# Tuning a minibinder against a Bacillales acyltransferase

The target is an acyltransferase from Bacillales.

Target sequence: MFIRKNASFRIDFNGVLNIEEKVFINDNCNINCVNKVSIGKNTKIAPNVCINDHDHNYKNPEEYHLVVGEVIIGKNVWIGSNVVILRDTVIGDNVVVAAGSVVKGNVPSNTLFVNKRENIAIDYTSKSS

Starting minibinder: MKYKSENVEITQIDEKTVEVVLKGPFKIKVPGQEFEIEISVKGDALILRNLTPDPNVHIELEIYQEGDLTVIPIKARKRKQ

The two are predicted to dock like this:
Amino acid sequence: MFIRKNASFRIDFNGVLNIEEKVFINDNCNINCVNKVSIGKNTKIAPNVCINDHDHNYKNPEEYHLVVGEVIIGKNVWIGSNVVILRDTVIGDNVVVAAGSVVKGNVPSNTLFVNKRENIAIDYTSKSS
Amino acid sequence: MKYKSENVEITQIDEKTVEVVLKGPFKIKVPGQEFEIEISVKGDALILRNLTPDPNVHIELEIYQEGDLTVIPIKARKRKQ
């Protein structure tokens, strides 16, 4: 594995972080693990990626303060810059995740994952002054 | 305190901070004053398991390379409920 500068890892409670062979993690990535985060062989992670296997339990504040899940990333995955990976995400093998995506749920192997967006450009100078 | 072997060095920096230097394959429990973490190395793969009993103790770490060595500074922080 190879991990560039300013990558930070947090492993709370009884969390398990598994980083397989030949994983590359670029600058300023954050991995926050309270249960399980697994990164498969030869996966490459671009700069400023954030991975969380949990969320705040804002719906039931009287209960345990975290909603705990897992993050499983397969082998030969390419994760673009500024991607956020949320709890209960399973990324299959040979996936490409487009830069700036927010990922949750199952991403099938051999796919390109993209958050579909509609762009709008609003002219802020159209009003007469 | 410092622990040295063929495959690992462990240095106690302060009560909450330990530095681990990886030189080869091993599996070890790294005891600290306020935390316990298991580190397993198999080839180029790394598995980190937090074994700390106190759920209010949070483990922060870095993982970086210096030449052919992998260095893991491990710090414990205690949070309020």

All structures and binding changes described here are computed predictions, not laboratory measurements.

## Candidate 1

The starting design is the first template. We change aspartate 44 to valine and proline 55 to leucine, both in binder loops. Asp44 hydrogen-bonds to the backbone of target Met1 and Lys22 and touches Glu21, while Pro55 rests against target Phe13.

Predicted binding is sharply reduced, and the model cannot place the binder reliably. Valine cannot make aspartate's side-chain hydrogen bonds, and leucine may loosen a loop that proline stiffens. Either could be responsible.

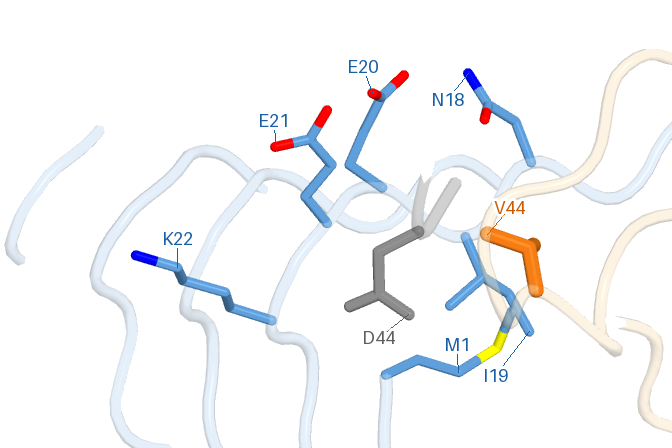
Aspartate 44 to valine, laid onto the template's pose near target Met1, Glu21 and Lys22, with the old side chain gray, the new one orange and target residues blue. Each close-up shows one of several predicted models, with close polar atoms joined by dashes; the discussion ignores those that don't recur across predictions.

## Candidate 2

On binder strand 7, we change glutamate 60 to isoleucine. Glu60 lies against target Arg10 and forms a salt bridge with it.

This candidate is a poorer predicted binder, with no dependable docked arrangement. Isoleucine suits a strand but offers arginine no opposite charge, so the lost salt bridge is the likely cause.

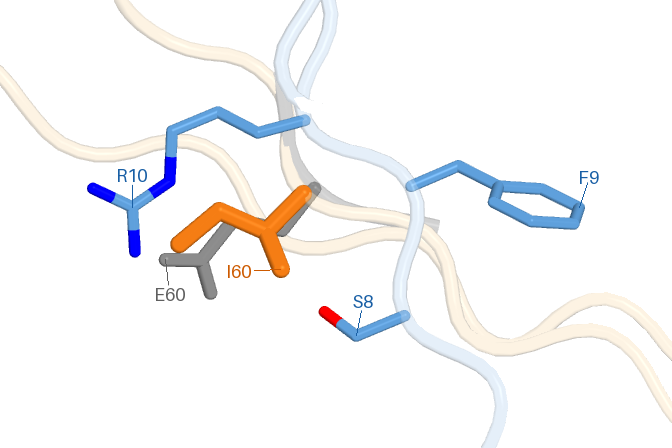
Glutamate 60 to isoleucine beside target Ser8, Phe9 and Arg10.

## Candidate 3

Next come isoleucine 47 to arginine and proline 73 to lysine. Ile47, on strand 6, touches target Asn18. Pro73, on strand 8, has no consistent contact with the target.

The pair is predicted to improve binding greatly and becomes the template. Arg47 reaches target Val16 as well as Asn18, and binder Tyr64 now meets target Lys5. Lys73 makes no lasting contact, but replacing proline restores a backbone NH and may steady the strand. Neither change can be credited alone.

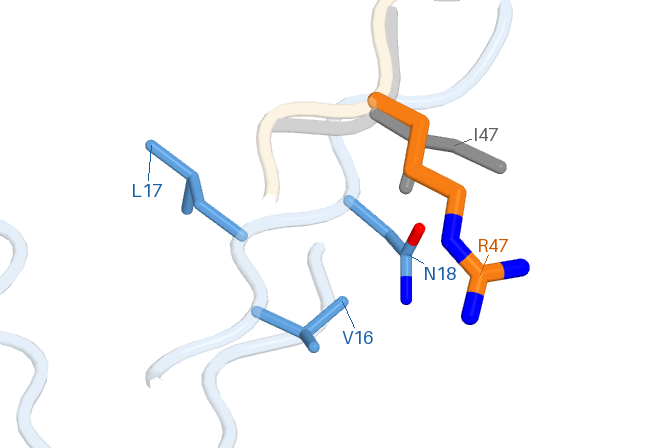
Isoleucine 47 to arginine alongside target Val16, Leu17 and Asn18.

## Candidate 4

Here we combine aspartate 44 to valine with leucine 48 to tryptophan. Asp44 holds the target backbone at Met1 and Lys22. Leu48, on strand 6, nestles against target Ile11 and Leu17 and shares a backbone hydrogen bond with the latter.

The result is a far poorer predicted binder, whose position on the target is uncertain. Tryptophan may be too bulky for this aliphatic patch, though the loss of Asp44 could also account for the drop.

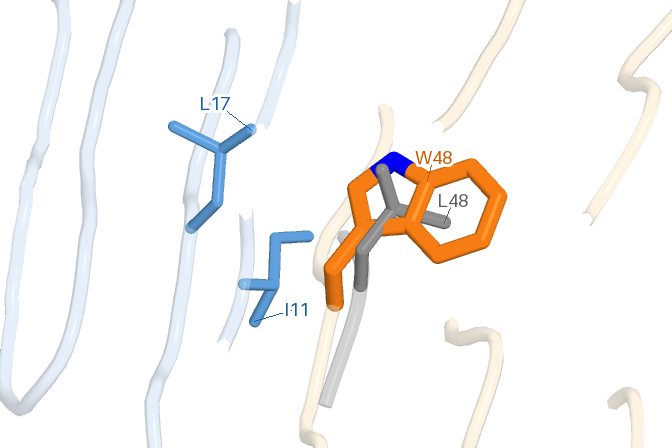
Leucine 48 to tryptophan next to target Ile11 and Leu17.

## Candidate 5

We change phenylalanine 26 to alanine on strand 4, where the ring makes no regular contact with the target.

Predicted binding is greatly improved, and this becomes the template. Ala26 also stays off the interface, and the only contact difference is a lost hydrogen bond from binder Asn50's backbone to target Asn14. The contacts do not explain the gain, which might arise within the binder's own fold.

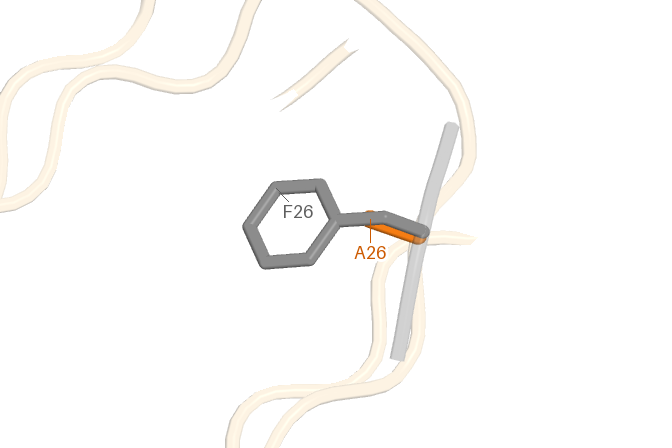
Phenylalanine 26 to alanine, with no target residue close enough to be drawn.

## Candidate 6

Both changes fall on strand 6: alanine 45 to serine and arginine 47 back to isoleucine. Ala45 touches target Glu20, and Arg47 spans target Val16 and Asn18.

Predicted binding is essentially unchanged, so the template stays. Ser45 still meets Glu20, Ile47 touches only Asn18, and binder Asn50 regains its bond to target Asn14. Unless these effects offset each other, arginine's extra reach matters little, which hints that Lys73 contributed in candidate 3.

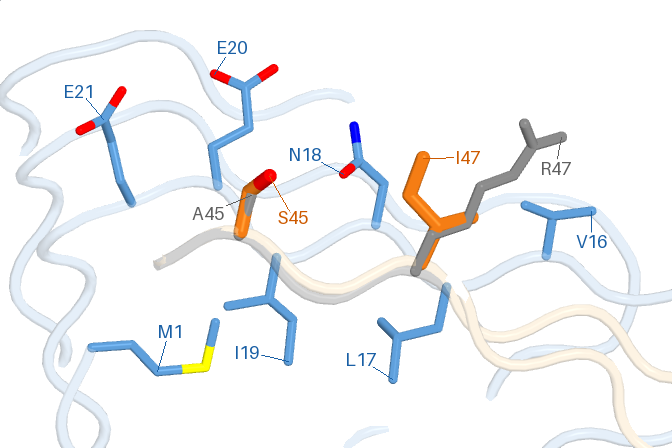
Alanine 45 to serine and arginine 47 to isoleucine, with target Met1 and Val16 through Glu21.

## Candidate 7

Now we try leucine 46 to arginine and leucine 61 to phenylalanine. Leu46 touches target Met1 and pairs its backbone with Ile19. Leu61, on strand 7, pairs with target Phe9 and lies against Phe9, Arg10 and Ile11.

These changes are predicted to impair binding severely, leaving no trustworthy model of the complex. Arginine may bring a charge into a hydrophobic contact, and phenylalanine may crowd its neighbors, but the two effects cannot be separated.

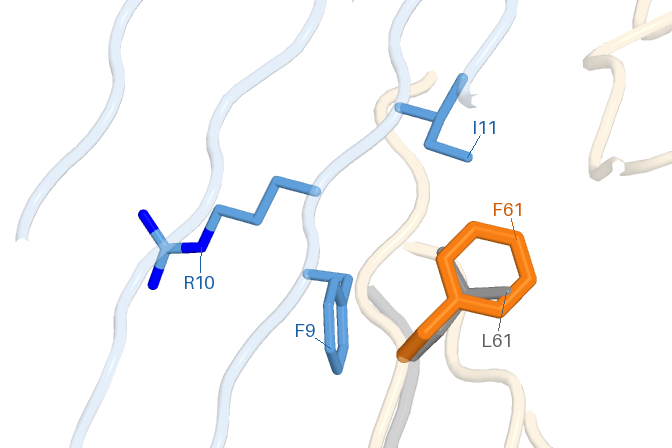
Leucine 61 to phenylalanine beside target Phe9, Arg10 and Ile11.

## Candidate 8

On strand 6, we change asparagine 50 to glycine. Asn50 touches target Ile11 and Phe13 and hydrogen-bonds to their backbone, while its own backbone pairs with Gly15.

Predicted binding stays about level, and the template is kept. Gly50 retains only the Gly15 pairing, but binder Leu51 and Thr52 form backbone hydrogen bonds with target Phe13. Glycine's flexibility may let the main chain make up for the missing side chain.

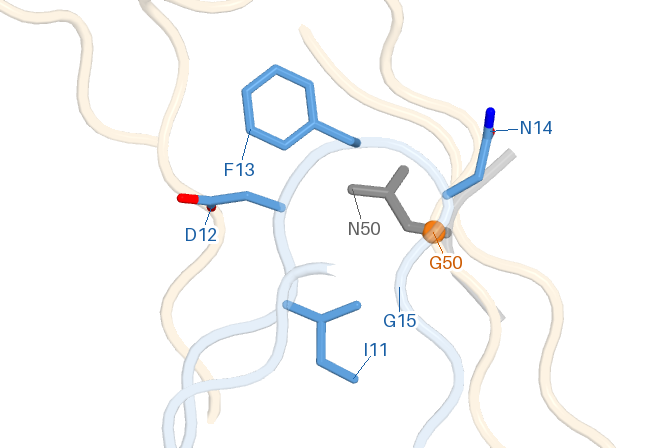
Asparagine 50 to glycine near target Ile11 through Gly15.

## Candidate 9

This candidate changes leucine 46 to glutamate and arginine 49 to histidine. On strand 6, Leu46 contacts target Met1 and Ile19, and Arg49 lies against target Val16.

It is a much poorer predicted binder, and the model settles on no reliable placement. Charges of both signs at position 46 have now accompanied large losses, suggesting a hydrophobic preference, although neither was tested alone.

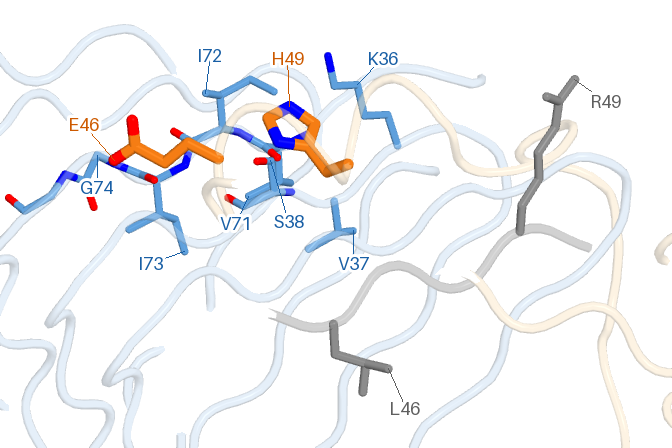
Leucine 46 to glutamate and arginine 49 to histidine, laid onto the template's pose, with target Lys36 through Ser38 and Val71 through Lys75 drawn.

## Candidate 10

We change arginine 47 to phenylalanine and glutamine 65 to tyrosine. Arg47 touches target Val16 and Asn18. Gln65, on strand 7, touches target Met1 and Phe2 and hydrogen-bonds to the backbone of Ile3.

Predicted binding is reduced. Phe47 keeps only Val16, and binder Tyr64 loses target Lys5. Tyr65 bonds to the backbone of Met1 and Ile3 and leans on Phe2 and Ile3. Fitting these rings may cost more in neighboring contacts than it returns.

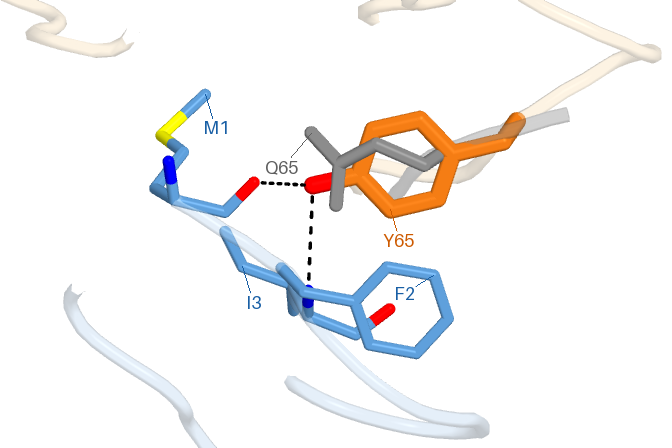
Glutamine 65 to tyrosine beside target Met1, Phe2 and Ile3.

## Candidate 11

The changes are aspartate 44 to phenylalanine and leucine 61 to tryptophan. Asp44 bonds to the backbone of target Met1 and Lys22, and Leu61 covers target Phe9 through Ile11.

Together they are predicted to impair binding heavily. Phe44 only grazes the target. Trp61 keeps Phe9 and Ile11 and bonds to the Ile11 backbone, but loses Arg10. Binder Pro55 and His58 stop resting on target Phe13 and Asp12, while binder Pro53 meets Phe13 and binder Lys16 forms a salt bridge with target Glu21. The interface seems to shift without making up for its losses.

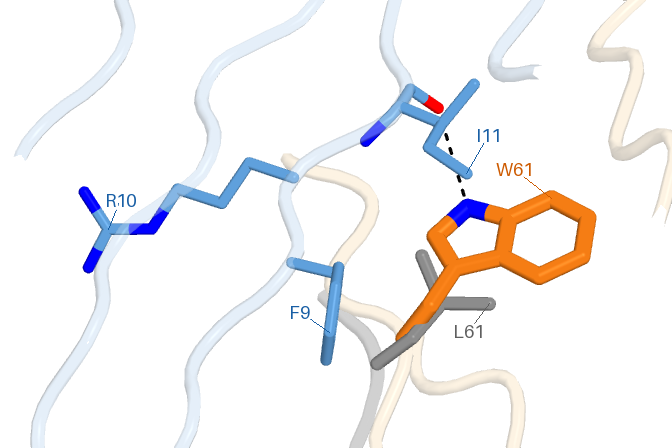
Leucine 61 to tryptophan next to target Phe9, Arg10 and Ile11.

## Candidate 12

We pair arginine 47 to histidine with isoleucine 59 to tyrosine. Arg47 lies over target Val16 and Asn18. Ile59, on strand 7, uses its backbone to hydrogen-bond with target Ile11 and Asp12.

Predicted binding is strongly reduced. His47 trades Val16 for a hydrogen bond to target Glu20, and Tyr59 preserves the backbone bonds. These contacts do not explain so large a drop; tyrosine might disturb the binder's own packing.

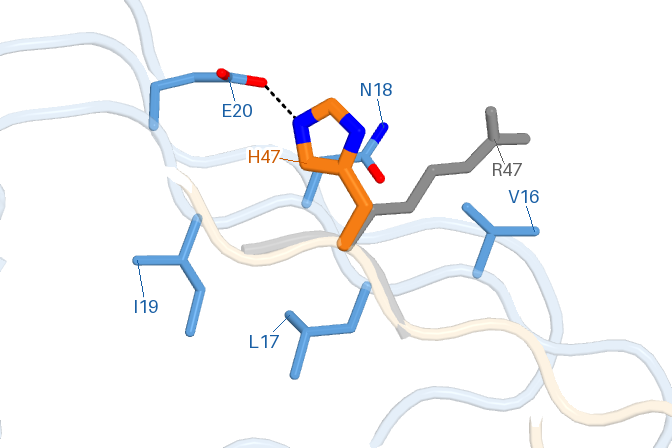
Arginine 47 to histidine alongside target Val16 through Glu20.

## Candidate 13

Next are glycine 32 to histidine, in a loop, and valine 41 to methionine, on strand 5. Neither original residue keeps up any contact with the target.

This is a better predicted binder and becomes the template. His32 remains off the interface, while the longer Met41 just brushes target Met1. That faint contact may help, but so might a change within the binder, and neither substitution is isolated.

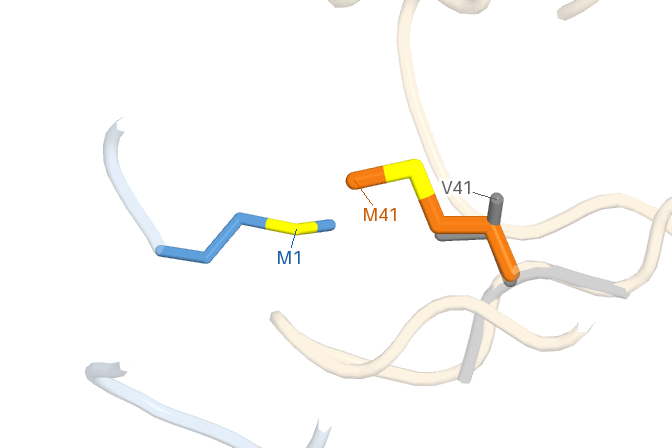
Valine 41 to methionine near target Met1.

## Candidate 14

We change proline 55 to alanine and leucine 61 to serine. Pro55 touches target Phe13, and Leu61 sits against target Phe9, Arg10 and Ile11.

The combination is predicted to impair binding. Ala55 still reaches Phe13, but Ser61 keeps only Phe9. Binder Tyr64 and Gln65 lose target Lys5 and Met1 respectively, though binder Asp44 and Thr70 gain contacts with Met1. Serine is probably too small and polar to cover the patch that leucine fills.

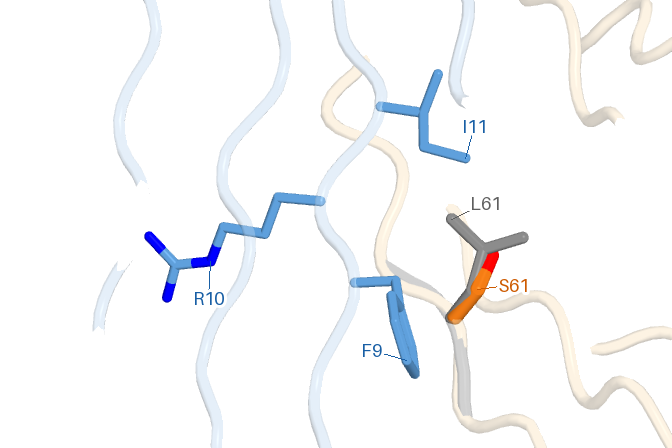
Leucine 61 to serine beside target Phe9, Arg10 and Ile11.

## Candidate 15

Here we change aspartate 44 to proline. The aspartate touches target Met1 and Glu21 and hydrogen-bonds to the backbone of Met1 and Lys22.

Predicted binding is reduced. Pro44 retains only the Glu21 contact. This lone change suggests that Asp44's hydrogen bonds matter, in line with the valine and phenylalanine candidates, though proline may also strain the loop.

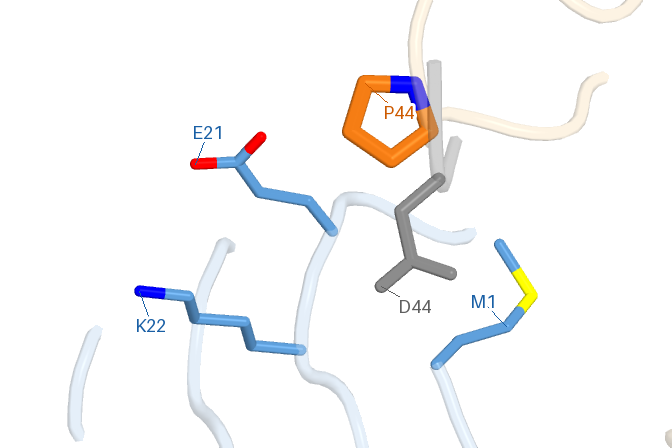
Aspartate 44 to proline near target Met1, Glu21 and Lys22.

## Candidate 16

We change leucine 48 to tyrosine and arginine 77 to glutamine. Leu48 fits against target Ile11 and Leu17. Arg77, on strand 8, sits near the similarly charged target Arg10.

The candidate is a far poorer predicted binder. Tyr48 keeps Ile11 and the backbone bond to Leu17 but no longer nestles against that residue, and binder Leu61 loses Arg10. Gln77 makes no lasting contact. Removing a repulsion would be expected to help, so the ring at position 48 is the likelier cause, echoing candidate 4.

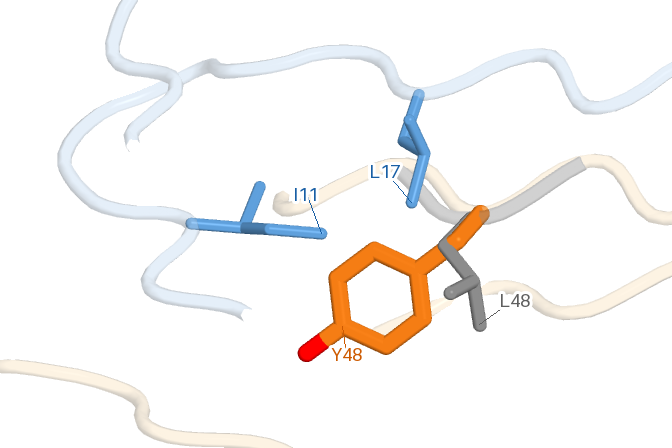
Leucine 48 to tyrosine next to target Ile11 and Leu17.

## The final design and what the target wants

Candidate 13 is the best overall and a far better predicted binder than the start, with a confidently modelled interface. It carries Ala26, His32, Met41, Arg47 and Lys73.

Final sequence: MKYKSENVEITQIDEKTVEVVLKGPAKIKVPHQEFEIEISMKGDALRLRNLTPDPNVHIELEIYQEGDLTVIKIKARKRKQ

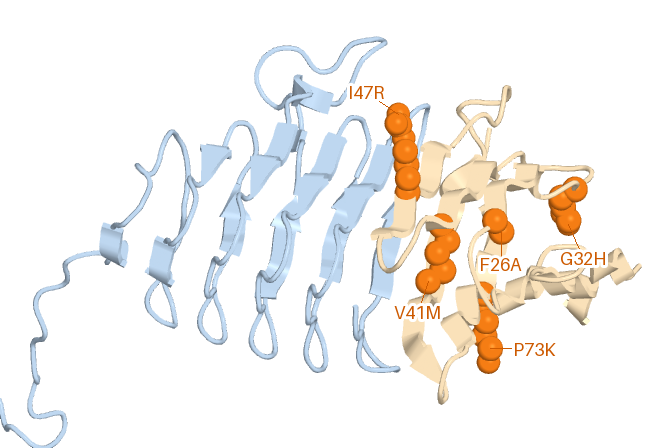
The whole final complex, with the target pale blue, the binder pale orange and side chains that differ from the start as orange spheres.

The predictions favor a binder that pairs its backbone with the target along two strands. Binder positions 46, 48 and 50 bond to target Ile19, Leu17 and Gly15, while positions 59 and 61 bond to target Ile11 and Phe9.

Along these strands, the predictions favor medium-sized aliphatic side chains, with leucine at 46, 48 and 61. Charges at 46, rings at 48 or 61 and serine at 61 look best avoided, although each came with a second change. The clearest evidence supports keeping two acidic residues: Asp44 for the target backbone at Met1 and Lys22, and Glu60 for target Arg10. Pro55 by target Phe13, Ile59 on strand 7 and Gln65 by the target's N-terminus are cautious choices to retain.

Position 47 appears to accept arginine or isoleucine, 45 alanine or serine, and 50 asparagine or glycine. Every predicted gain includes a change away from the interface, so the binder's own fold deserves attention once these contacts are in place.